The starting design is a 68-residue minibinder that lays two helices against a C40 family peptidase from Fodinicurvata, whose sequence here may represent a single domain.

Target: MNVTTQGDLAAAIVAEARGWIGVRYRHQGRLKASGVDCVGLAVGVARELGLAVADRLDYPRRPDPETLRAGLAEQLLEIDPAAALPGDLLRLAPGGKATHVGICSRLADGRPGLIHAYAPCRRVVEHGWDGRWPGLAVDAWRWPPLCLPGE

Starting design: QEKLTKKERKRFRKNYKKMLKNSKKKLKELEKKPNFKDPEEEEEYRQYKRIYKRQIKLIKRILKRMKQ

Predicted complex (target, then binder):
Amino acid sequence: MNVTTQGDLAAAIVAEARGWIGVRYRHQGRLKASGVDCVGLAVGVARELGLAVADRLDYPRRPDPETLRAGLAEQLLEIDPAAALPGDLLRLAPGGKATHVGICSRLADGRPGLIHAYAPCRRVVEHGWDGRWPGLAVDAWRWPPLCLPGE
Amino acid sequence: QEKLTKKERKRFRKNYKKMLKNSKKKLKELEKKPNFKDPEEEEEYRQYKRIYKRQIKLIKRILKRMKQ
Repeated sequence: MNVTTQGDLAAAIVAEARGWIGVRYRHQGRLKASGVDCVGLAVGVARELGLAVADRLDYPRRPDPETLRAGLAEQLLEIDPAAALPGDLLRLAPGGKATHVGICSRLADGRPGLIHAYAPCRRVVEHGWDGRWPGLAVDAWRWPPLCLPGE
Repeated sequence: QEKLTKKERKRFRKNYKKMLKNSKKKLKELEKKPNFKDPEEEEEYRQYKRIYKRQIKLIKRILKRMKQ
């Protein structure tokens, strides 16, 4: 697939991420076959699409919110969470600290969705962007046009 | 579709150069790894080598495009 626009990239991100649904949750995991954590899903999806991505293999046991935000800001453009679109990343605070990340999607019925590797679910899941989740978003991030993989 | 500002483009170019340097360093470390405890560890190691080789190639292409 030749990804030449931001819309094509967004669609490709969501399509790839859906191929990861059911992948086992593994703390600090970065590989589809062995499992991923929330960052590992985002990194793994990007790698499959031919996007260059910085990753920290020596992640601390408890990554802090500032370290996660800095890593996102190195690679991505900050977007208002209320303006997030499918393919954007959301940084979330489900445990009170903003150390979680998920991928914006759109459900078959047109509602906003979230794809993420979430430890309580023990795997990558997709669910609606409703209930407690919108109140947990701290910031949002979009791949810049320079990252388009090209042919 | 948003366009990158001049400041954002400069920032990303700097960050890609840093990422290239780090990726080359990671690949060198991976190429010097000793024997593995089991086949799963060895296969995971080979996957990481492929990942960083591919990433170096991608970053070089991105930086070339940014020169205009």

All structures and outcomes are computed predictions, not laboratory measurements.

Binder L4, in the leading loop, and F12, in helix 1, rest on a largely nonpolar target patch around L77 and P144. Binder K18 pairs with target E74, and M19 covers the target's A52–A54 loop. Helix 2 runs from target R26 and L31, past that loop, to L146. Each trial edits the best design so far, called the parent.

## Trial 1: Q1T/K26R/Q47A

Binder Q1 and K26 have no stable partners, while Q47 leans on target L31. Predicted affinity is essentially unchanged, and the parent stays. The new T1 and R26 only graze target T5 and D58, and A47 still reaches target L31, suggesting that a small side chain suffices for that contact.

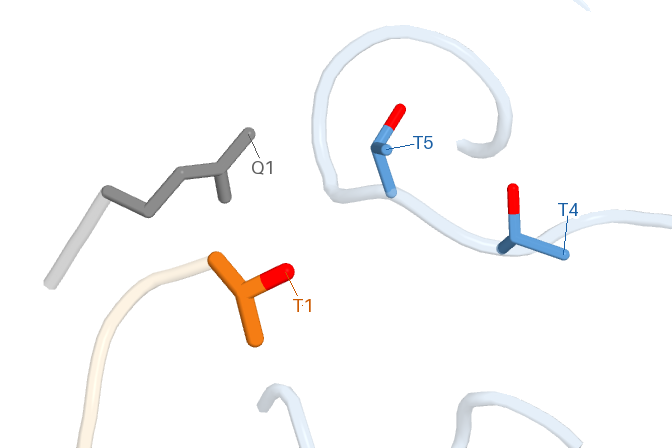
Q1T near target T4 and T5, with the old binder overlaid on the new pose (old side chain gray, new orange, target residues blue). Here and below, any dashes link polar atoms that lie close in one sampled model; the text counts only contacts that most of the models share.

## Trial 2: M19Q/I59Q

Binder M19 lies against target A52, V53, A54 and Q75, and I59 against target A52. The variant is predicted to bind more tightly and becomes the parent. Q19 hydrogen-bonds to the target V53 backbone, Q59 makes only light contact, and binder Q55 gains a bond to the target L51 backbone. Amides plausibly suit this loop's accessible backbone, though neither edit is tested alone.

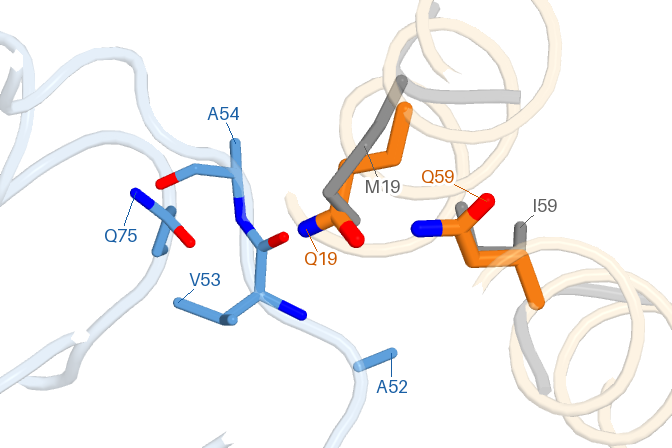
M19Q/I59Q beside target A52, V53, A54 and Q75.

## Trial 3: R11H/F12V/I62L

Binder R11 bonds to the target backbone at A73 and L76, F12 sits among target Q75–L77, P144 and L146, and I62 meets target C147. The calculation strongly disfavors the variant and finds no reliable pose. Shortening positions 11 and 12 may remove an anchor for helix 1.

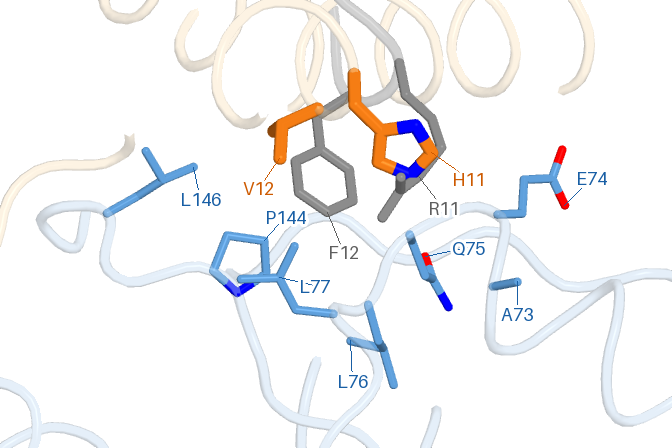
R11H/F12V with target A73–L77, P144 and L146.

## Trial 4: R9Y/R11V/E44S

Binder R9 grazes target L146, R11 bonds to the target backbone, and E44 engages target R26, L31 and S34. Predicted affinity decreases sharply, and the binder's placement is uncertain. Valine cannot supply arginine's hydrogen bonds, nor serine the salt bridge to target R26, so both helices may lose support.

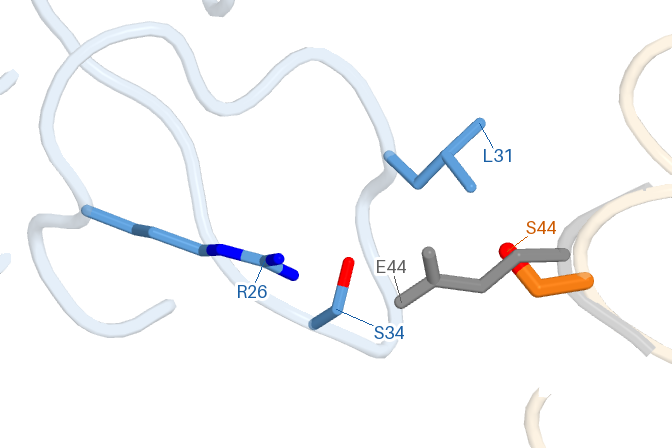
E44S, overlaid on the parent's pose, near target R26, L31 and S34.

## Trial 5: F12Y/K18L/E44Y

Binder F12 occupies the nonpolar patch, while K18 and E44 form salt bridges with target E74 and R26. The variant underperforms in silico. It docks differently, with Y12 against target R47 and hydrogen-bonded to target E48, and L18 and Y44 unengaged. Losing the charge pairs or adding a hydroxyl at the patch could explain the move.

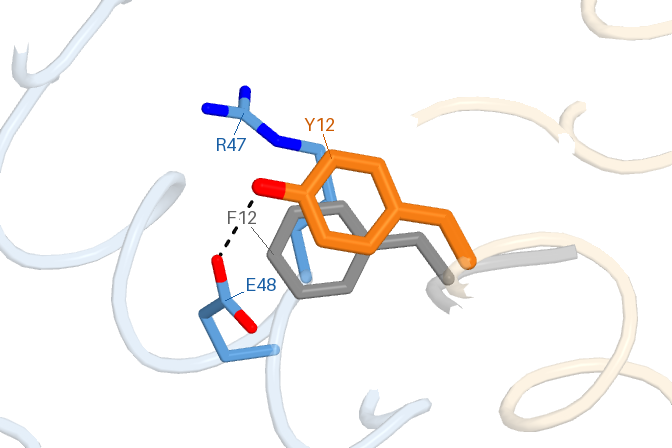
F12Y near target R47 and E48, with the old binder overlaid on the new pose.

## Trial 6: Q19I/Q55V

Both binder glutamines hydrogen-bond to the target V53 backbone, and Q55 also to that of target L51. The variant is predicted to bind much more weakly. I19 contacts target A54, E74 and Q75, and V55 contacts target R47 and V53. Nonpolar packing appears to be a poor substitute for the backbone bonds.

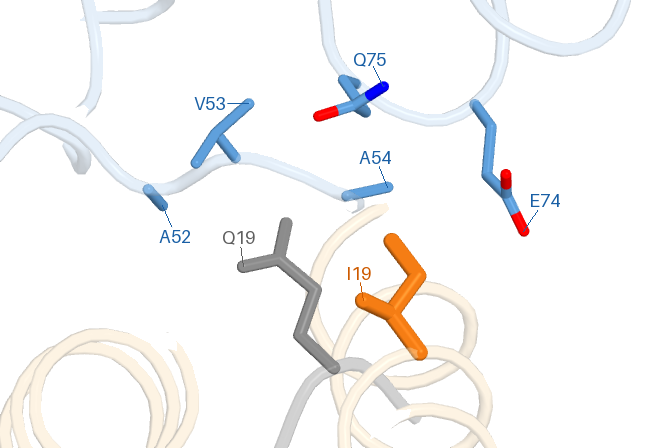
Q19I with target A52–A54, E74 and Q75.

## Trial 7: L4V/I51L/L58Y

Binder L4 rests on target L77, P145 and L146, I51 on target R47, and L58 on target G50. This combination is heavily disfavored by the calculation. The pose shifts: V4 only brushes target P144 and P145, binder L51 extends to target R30 and L31, and Y58 adds target R47. A shorter side chain at 4 and extra bulk at 58 may unseat the binder.

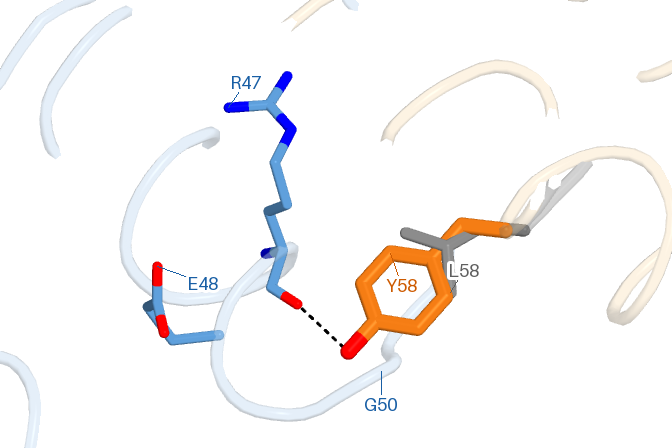
L58Y near target R47, E48 and G50, with the old binder overlaid on the new pose.

## Trial 8: L4R/R65L

Binder L4 covers the nonpolar patch, and R65 bonds to the target backbone at L146 and L148. The variant falls far short of the parent in silico, with no dependable pose. Likely costs are a charge on a nonpolar surface and a lost hydrogen-bond donor.

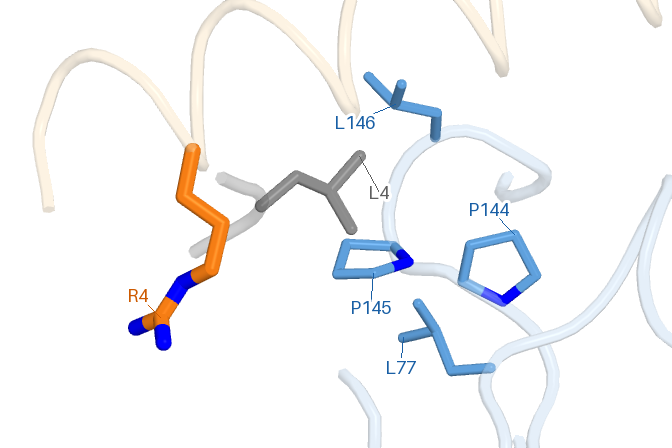
L4R, overlaid on the parent's pose, near target L77 and P144–L146.

## Trial 9: L4V/E8W/K18E

Binder L4 and E8 touch target L77, and K18 pairs with target E74, close to target R56. Predicted affinity drops steeply. W8 keeps the L77 contact, but V4 and E18 disengage. Valine may be too short, and target E74 probably repels the glutamate.

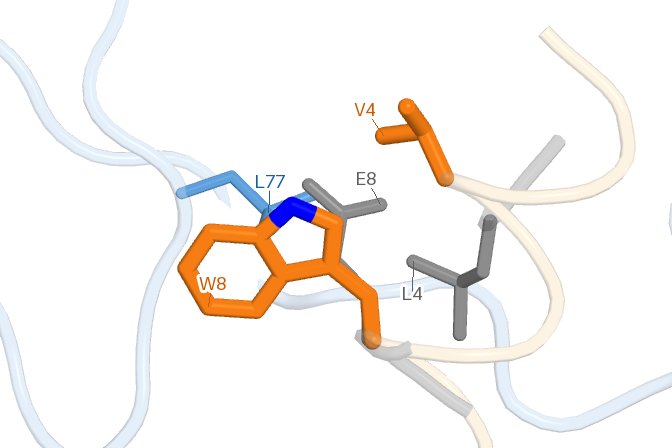
L4V/E8W near target L77, with the old binder overlaid on the new pose.

## Trial 10: L4F/I51W

Binder L4 sits on the nonpolar patch and I51 against target R47. The calculation strongly disfavors the pair and cannot place the binder with confidence. Either aromatic side chain may be too bulky for its site.

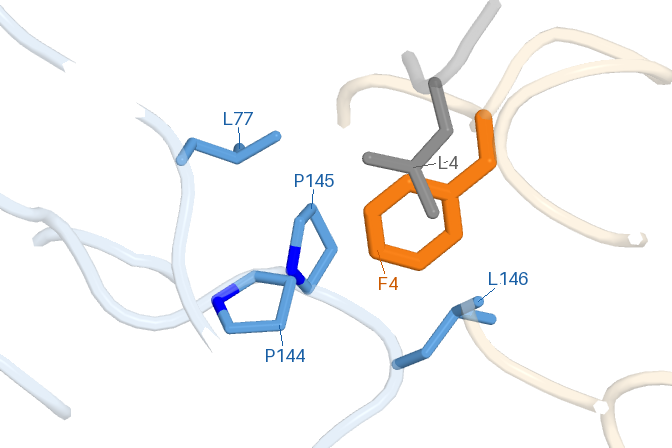
L4F, overlaid on the parent's pose, near target L77 and P144–L146.

## Trial 11: E2I/Q55R/R65K

Binder E2 skims target P145, while Q55 and R65 hydrogen-bond to target loop backbones. Much weaker binding is predicted. I2 gains packing against target L77, I79 and R142, but both other positions lose their backbone bonds. R55 pairs with target D58 while approaching the like-charged target R47. The lost bonds and repulsion seem to outweigh the gains.

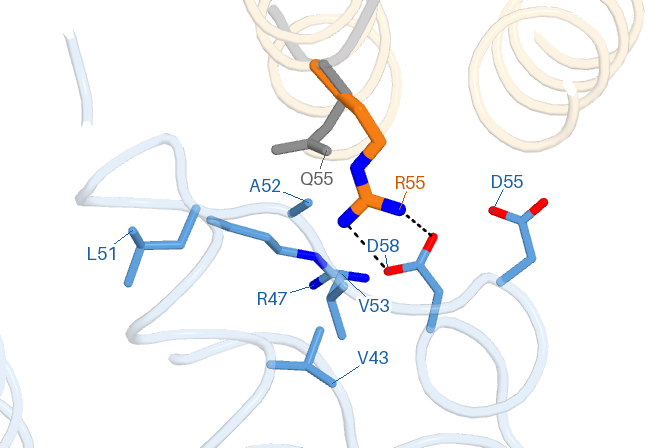
Q55R among target R47, L51–V53, D55 and D58.

## Trial 12: Y48N/L58F

Binder Y48 lies across target R30 and L31, and L58 over target G50. The variant underperforms by a wide margin in silico. In a shifted pose, N48 has no stable partner, while F58 reaches target V3, L9 and L49–L51. That broader contact apparently cannot offset the shift and the lost tyrosine packing.

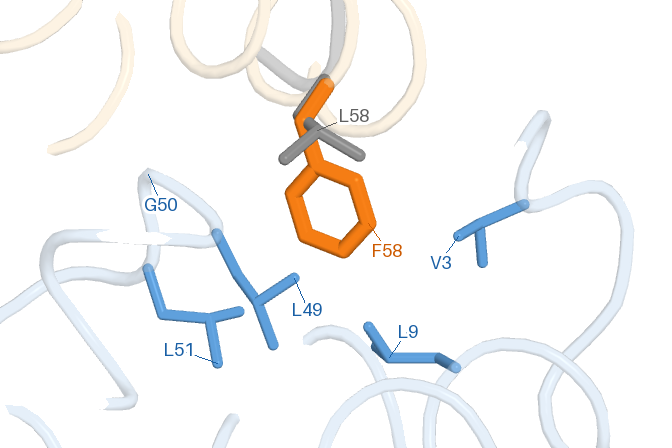
L58F near target V3, L9 and L49–L51, with the old binder overlaid on the new pose.

## Trial 13: Q59T/R61K

Binder Q59 lightly touches target A52 and V53, as R61 does target P149. Predicted affinity decreases greatly. T59 still grazes target A52, and K61 is free. These small contact changes do not explain the result.

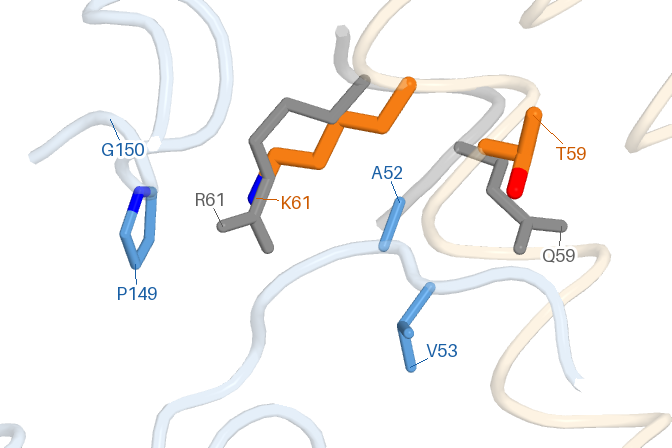
Q59T/R61K with target A52, V53, P149 and G150.

## Trial 14: F12L/Q47E/M66L

Binder F12 fills the nonpolar patch, Q47 meets target L31, and M66 meets target L146. The variant is predicted to bind more weakly. L12 retains only target Q75 and P144, E47 approaches target E48, and L66 loses contact. Reduced packing and repulsion between the acids are plausible causes.

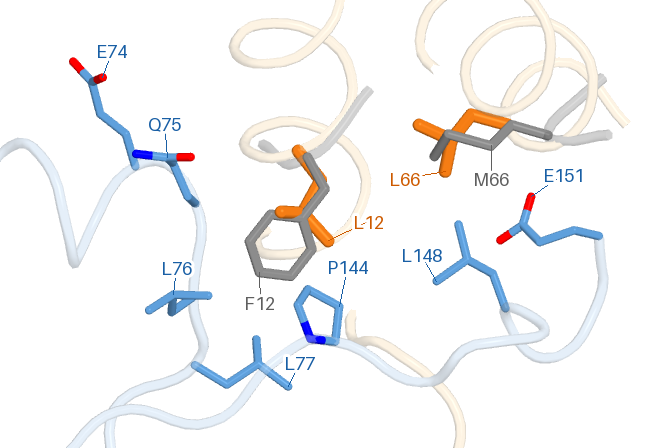
F12L/M66L with target E74–L77, P144, L148 and E151.

## Trial 15: N15L/K18E/R54K

Binder N15 and K18 engage target E74, and R54 bonds to the target R47 backbone. The calculation disfavors these edits. K54 forms a salt bridge with target E48, but L15 scarcely reaches target E74 and E18 disengages, suggesting a looser hold by helix 1.

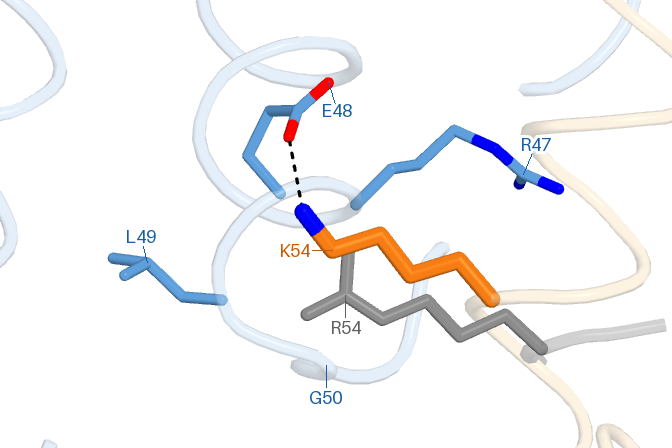
R54K beside target R47–G50.

## Trial 16: N22E/K26M/Q59I

Binder N22 and K26 lack stable contacts, and Q59 skims target A52 and V53. The variant underperforms the parent in silico. E22 pairs with target R56, M26 rests on target L57, and I59 grazes target A52. Binder Q55, however, loses its target L51 bond and A52 packing, which may outweigh the additions.

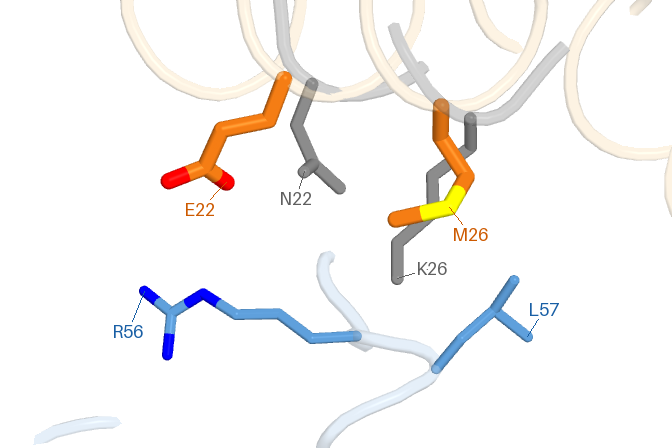
N22E/K26M beside target R56 and L57.

## Trial 17: R13L/N22E/L30V

Binder R13, N22 and L30 make no lasting target contact. Predicted affinity increases, and the edits are kept. E22 forms a salt bridge with target R56, which binder N15 now hydrogen-bonds to, while L13 and V30 stay off the interface. The acid may ease repulsion between binder K18 and target R56, but the same bridge forms in trial 16, so N22E alone cannot take the credit.

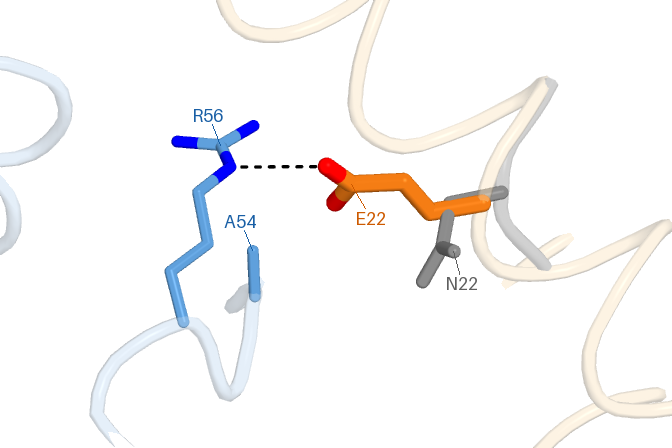
N22E beside target A54 and R56.

## The best design

The trial 17 variant, carrying R13L/M19Q/N22E/L30V/I59Q, is the best overall. Its interface is modelled with confidence, and it is predicted to bind much more tightly than the starting design.

Final design: QEKLTKKERKRFLKNYKKQLKESKKKLKEVEKKPNFKDPEEEEEYRQYKRIYKRQIKLQKRILKRMKQ

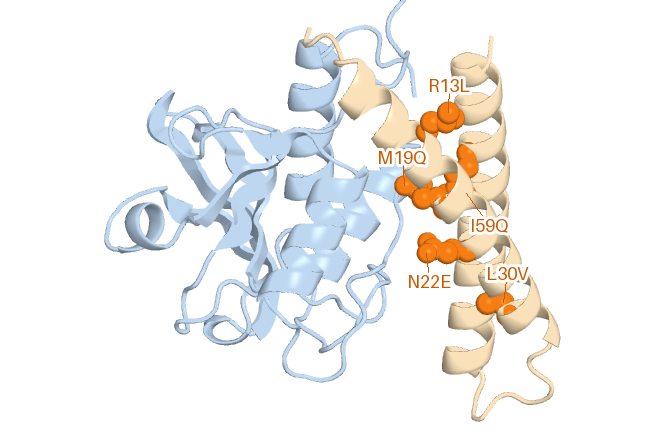
The final complex, with the target pale blue, the binder pale orange and side chains that differ from the start as orange spheres.

## What the predictions favor

Because edits come in groups, preferences at single positions are inferences. The predictions favor binder L4 and F12 on the nonpolar patch around target L77, with Y48, I51 and L58 packing against target L31, R47 and G50, respectively. They favor hydrogen-bond donors facing the target backbone: binder R11 at target A73, and Q19 and Q55 at the target's L51–V53 loop. They also favor complementary charges, with binder K18, E22 and E44 opposite target E74, R56 and R26.

The changes to avoid, on this computed evidence, are resizing or charging binder position 4, replacing F12, placing aromatics at 51 or 58, reversing the charge at 18, and trading backbone hydrogen bonds for nonpolar contact.